# Designing a nanobody against a phosphocarrier protein

The target is a phosphocarrier protein from Bacillaceae, or possibly one domain of it.

Target sequence: MSFVKETVSRVTMTQPNIQSFIWMVHQYEADVFIHKNERKINGKSLLGLVAAFINSGDPITIITTGTDERELLEAVSAFFMGKTPSV

The binder is a nanobody, a single antibody domain whose framework supports the loops CDR1, CDR2 and CDR3.

Starting sequence: QVQLVESGGGLVQAGDSLRLSCAASGRDISNFLMGWFRQAPGKERERVASILFGGGSTDYADSVKGRFTISRDNAKRTLYLQMNTLKPEDTAVYYCAAISLEGDLYWGQGTQVTVSS

The target's site is mostly helical, comprising Q15, P16, I18, Q19, S20, I22, W23, H26, L46, L47 and V50, with K44, S45 and V87 in loops. Numbering runs sequentially along each chain and follows no antibody scheme.

All structures and binding effects here are inferred by computation, not measured. Each step tests a binder mutation against the reference, meaning the best design so far.

## Step 1: G to R at position 56

G56, in CDR2, has no stable contact with the target. Is a gain, a loss or no change predicted from arginine here?

Result: No appreciable change, so the reference stays. Arginine also finds no lasting partner, which probably explains the indifference.

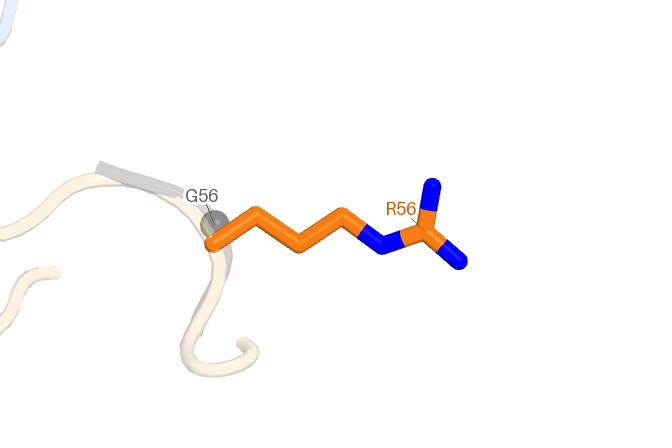
G to R at position 56, with the old side chain gray and the new one orange; target residues, blue in close-ups, are too distant to be drawn here. Throughout, dashed lines are the polar contacts of just the one model drawn; only those that persist from model to model count as bonds in the text.

## Step 2: L to E at position 33

L33, in CDR1, rests against the target's Q19 and W23. How is glutamate expected to alter the interaction?

Result: The predicted interaction is greatly diminished, and leucine stays. The variant cannot be placed reliably on the target. A likely cause is the cost of burying a charge where a nonpolar side chain fits.

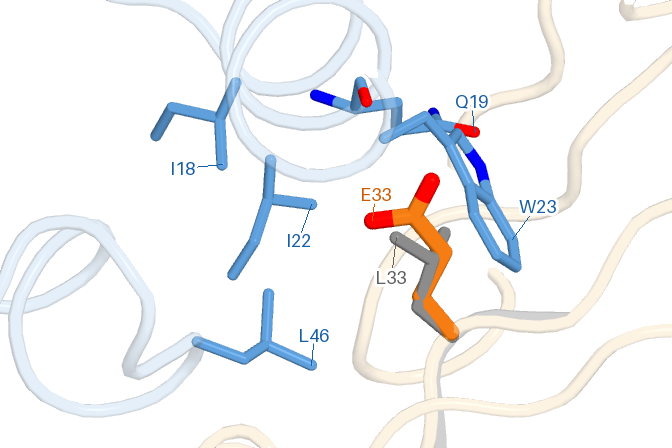
L to E at position 33, overlaid on the reference pose, with target I18, Q19, I22, W23 and L46.

## Step 3: L to G at position 33

Glycine removes the side chain that meets the target's Q19 and W23. What does this do to the modelled strength of the complex?

Result: It weakens it sharply, and the mutation is dropped. No dependable binding arrangement emerges. Since glycine adds no charge, losing leucine's packing may be damaging in itself.

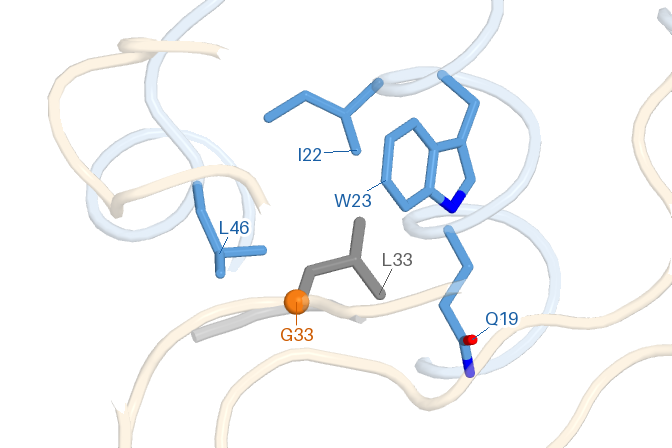
L to G at position 33, overlaid on the reference pose, with target Q19, I22, W23 and L46.

## Step 4: G to Y at position 103

G103, in CDR3, grazes the target's H26, K44 and S45. Does tyrosine bring a gain, a loss or no change?

Result: A large predicted loss, so glycine stays. The binder's placement becomes uncertain, perhaps because a bulky ring cannot fit so close to the target.

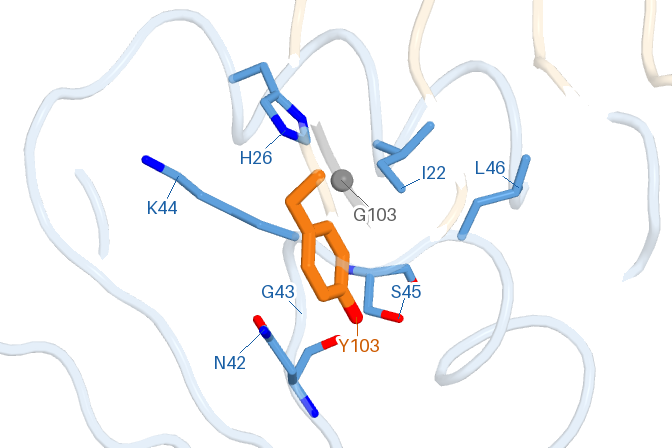
G to Y at position 103, overlaid on the reference pose, with target residues including H26, K44 and S45.

## Step 5: I to S at position 51

I51, in CDR2, hydrogen-bonds through its backbone to the target's Q19. How does serine alter the computed interaction?

Result: The interaction is enhanced, and this variant becomes the reference. The backbone bond persists, while the binder's F53 shifts its packing from target L46 to Q15. The loop may settle differently, but the contacts do not clearly explain the gain.

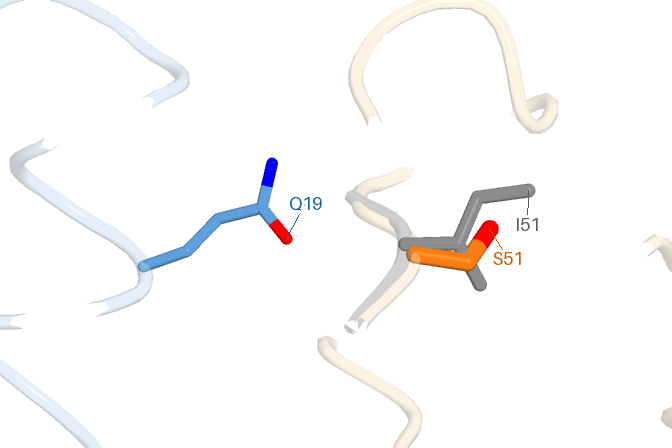
I to S at position 51, with target Q19.

## Step 6: L to F at position 52

L52, in CDR2, lies against the target's Q15, Q19 and L46. What does phenylalanine do to the predicted strength of the complex?

Result: It strengthens it, and F52 joins S51 in the reference. The ring keeps those partners and also reaches target I18 and V50, suggesting that it fills a hydrophobic patch more completely.

Nearby, the binder's F53 returns from target Q15 to L46, and its S57 trades packing against Q15 for a backbone hydrogen bond. The binder's G103 gains a backbone bond to target H26.

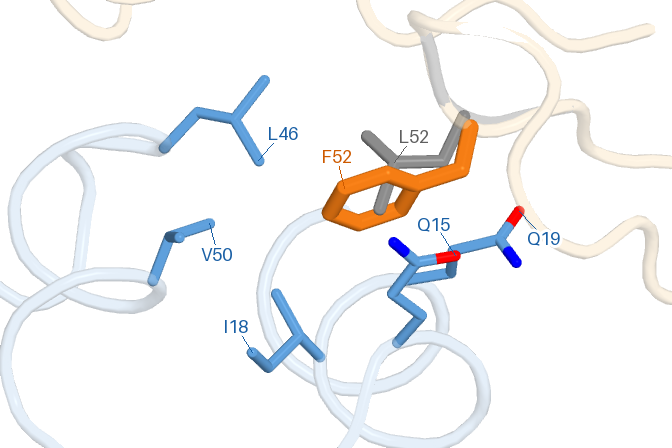
L to F at position 52, with target Q15, I18, Q19, L46 and V50.

## Step 7: M to L at position 34

M34, in CDR1, only brushes the target's W23. Should we expect a gain, a loss or no change from leucine?

Result: Essentially no predicted change, and methionine stays. Leucine meets W23 just as lightly, so neither seems to contribute much to the interface.

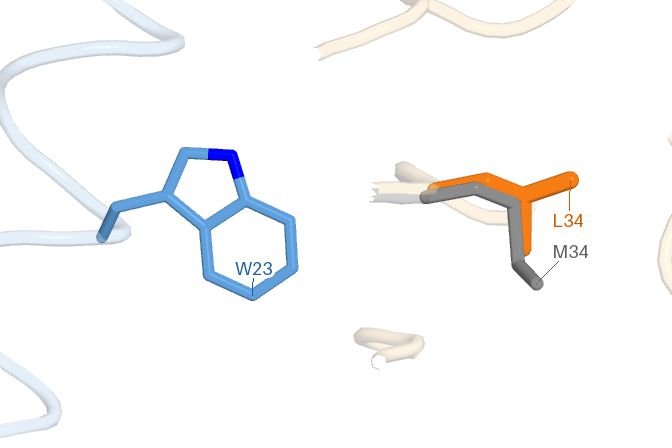
M to L at position 34, with target W23.

## Step 8: S to E at position 50

S50, in CDR2, hydrogen-bonds to the target's Q19 and W23. How does glutamate affect the modelled interaction?

Result: The interaction is severely diminished, and serine is retained. The variant has no convincing position on the target. Glutamate is probably too long, and too costly to strip of water, for a space that suits a small hydroxyl.

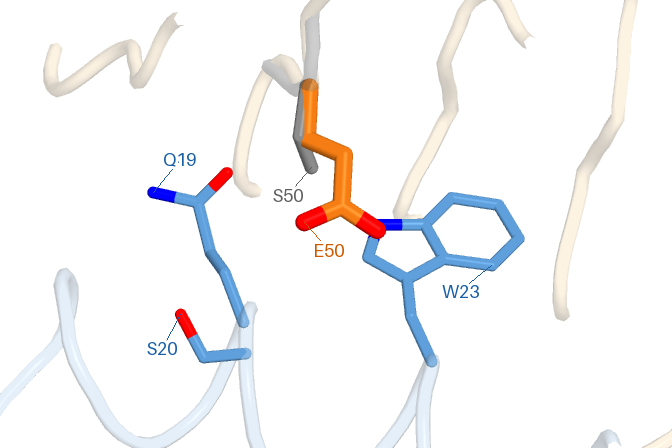
S to E at position 50, overlaid on the reference pose, with target Q19, S20 and W23.

## Step 9: L to S at position 33

The binder's L33 still leans on the target's Q19 and W23. What does serine do to the strength of the complex?

Result: It is predicted to weaken it greatly, so leucine stays. Again, no trustworthy placement appears. Together, glutamate, glycine and serine suggest that this position needs hydrophobic bulk.

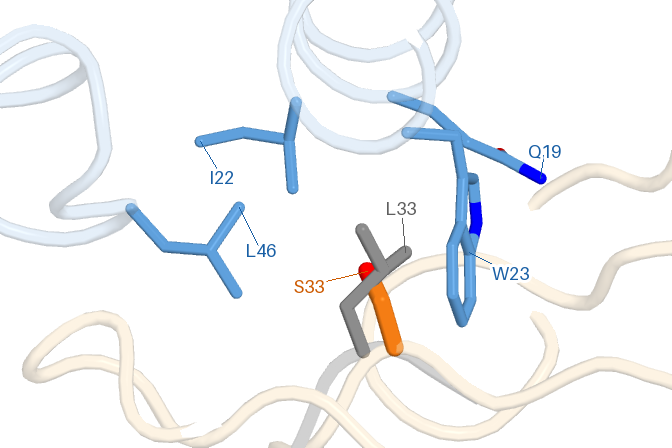
L to S at position 33, with target Q19, I22, W23 and L46.

## Step 10: S to I at position 57

S57, in CDR2, touches the target's P16, makes backbone hydrogen bonds with Q15 and Q19, and bonds to Q19 through its hydroxyl. Is isoleucine a gain, a loss or no change?

Result: A large computed loss, and the reference stands. Isoleucine packs against Q15 and P16 and keeps the backbone bond to Q19, but the other hydrogen bonds disappear. Extra packing apparently cannot replace them.

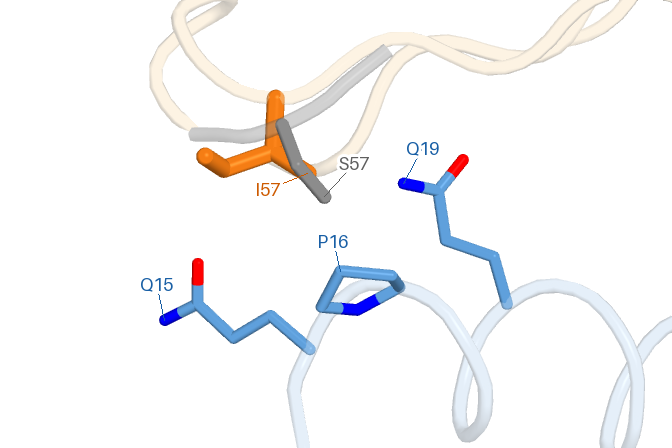
S to I at position 57, with target Q15, P16 and Q19.

## Step 11: D to Y at position 59

D59, in CDR2, hydrogen-bonds to the target's S20 in the starting design, but now only skims Q19 and S20. How is tyrosine predicted to alter the interaction?

Result: The interaction is enhanced, and Y59 enters the reference. Tyrosine makes just a faint contact with Q19, while the binder's S57 regains packing against target Q15. Removing a poorly paired charge might help, though the contacts leave the gain largely unexplained.

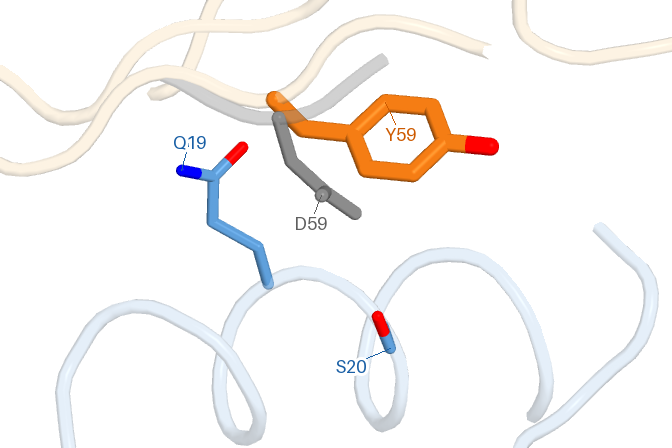
D to Y at position 59, with target Q19 and S20.

## Step 12: G to T at position 103

The backbone of the binder's G103 hydrogen-bonds to the target's H26. What does threonine do to the computed strength of the complex?

Result: Nothing notable, and glycine stays. Threonine gives up that bond but packs against target K44 and S45, and the binder's E102 gains a backbone-to-backbone bond with target L46. These changes may roughly cancel.

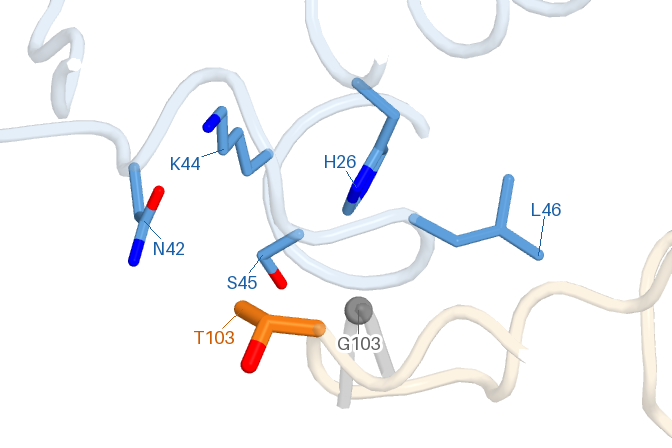
G to T at position 103, with target H26, N42, K44, S45 and L46.

## Step 13: S to Y at position 100

S100, in CDR3, has only marginal contact with the target's L46. Does tyrosine give a gain, a loss or no change?

Result: A large predicted loss, so serine stays. Tyrosine itself scarcely reaches L46, and the neighbouring binder residue L101 stops packing against it. The ring may disturb the shape of the loop.

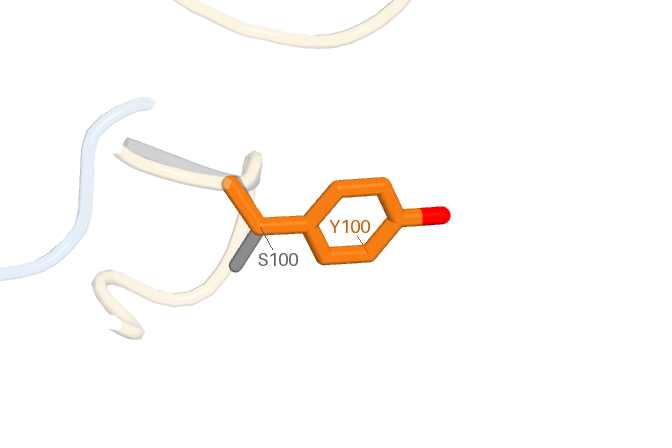
S to Y at position 100, with no target residue near enough to be drawn.

## Step 14: G to E at position 103

The binder's G103 retains its backbone bond to the target's H26. How does glutamate change the interaction?

Result: The modelled interaction is much diminished, and the mutation is discarded. Glutamate hydrogen-bonds to target N42 and packs against K44 and S45, while the binder's L33 picks up target I22. However, the H26 bond goes, as do the backbone bonds from binder L101 to target L46 and L47. Threonine loses the H26 bond without penalty, so the L101 bonds look like the more important loss.

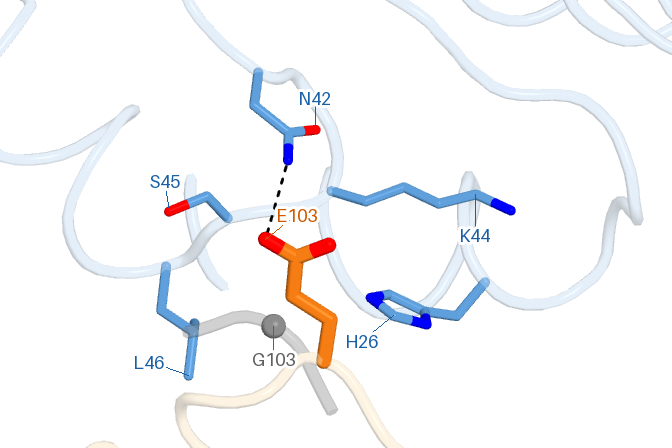
G to E at position 103, with target H26, N42, K44, S45 and L46.

## Step 15: F to S at position 52

The binder's F52 covers the target's Q15, I18, Q19, L46 and V50. What does serine do to the expected strength of the complex?

Result: It weakens it greatly, and phenylalanine stays. Serine merely grazes Q19. The binder's S50 loses its hydrogen bond to target W23, and its S57 loses hold of target Q15. The order of phenylalanine, leucine, then serine suggests that nonpolar bulk here anchors the loop.

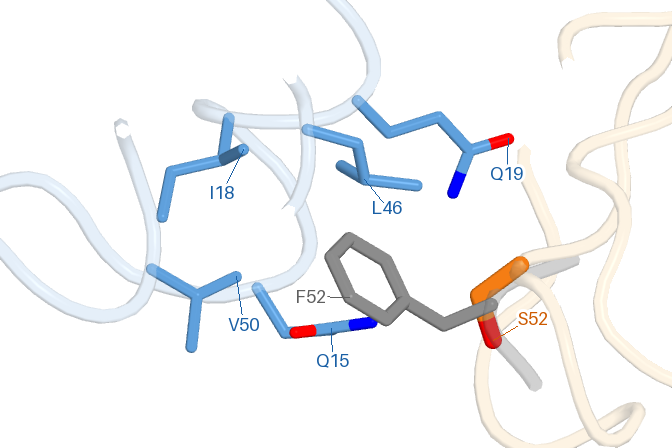
F to S at position 52, with target Q15, I18, Q19, L46 and V50.

## Step 16: E to Q at position 102

E102, in CDR3, lightly meets the target's S45. Is the prediction for glutamine a gain, a loss or no change?

Result: No real change, and glutamate stays. Glutamine only brushes target K44 and S45, so the charge here seems to matter little.

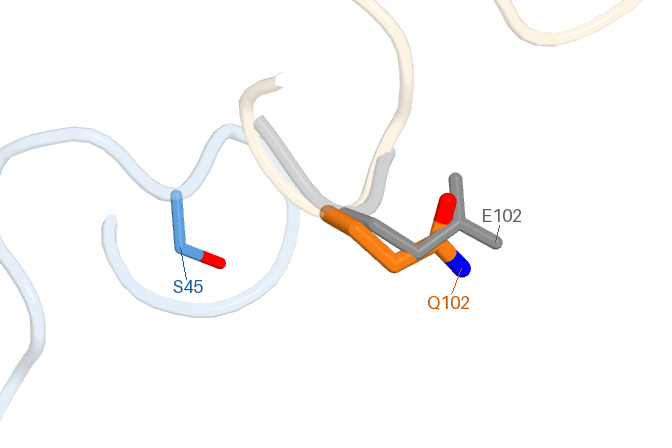
E to Q at position 102, with target S45.

## What this target wants from a binder

The best design carries I to S at position 51, L to F at position 52 and D to Y at position 59, all in CDR2. It is predicted to bind far better than the starting design, and its interface is modelled with confidence.

Final sequence: QVQLVESGGGLVQAGDSLRLSCAASGRDISNFLMGWFRQAPGKERERVASSFFGGGSTYYADSVKGRFTISRDNAKRTLYLQMNTLKPEDTAVYYCAAISLEGDLYWGQGTQVTVSS

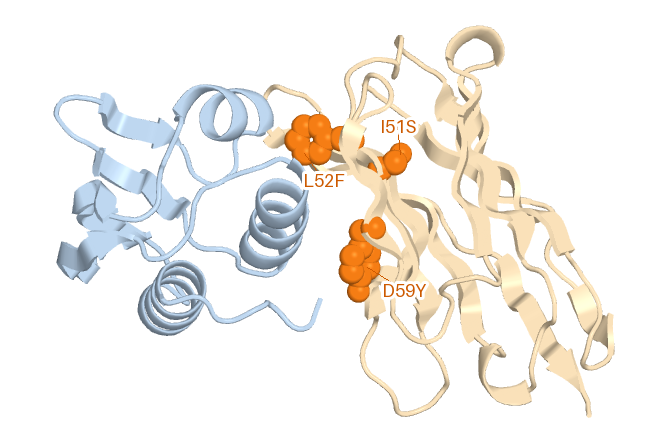
The final complex, with the target pale blue, the binder pale orange and side chains that differ from the start as orange spheres.

The predictions favor nonpolar packing on the target's helices: leucine at binder position 33 against Q19 and W23, and phenylalanine at 52 against I18, L46 and V50. The binder's F37, R47, A97 and I99 also surround target W23, though no step tests them.

They also favor small hydrogen-bonding side chains at binder positions 50 and 57, where serines engage target Q19, and a CDR3 shape that holds L101 against target L46 and L47. The binder's S51 and Y59 are preferred for less clear reasons, while positions 34, 56 and 102 tolerate the mutations tried.

The changes to avoid in the binder, by these predictions, are shrinking or charging position 33, putting a small polar residue at 52, and replacing the serines at 50 or 57 with larger charged or nonpolar groups. Tyrosine at 100 is also disfavored, as are tyrosine and glutamate at 103, where glycine or compact threonine fits.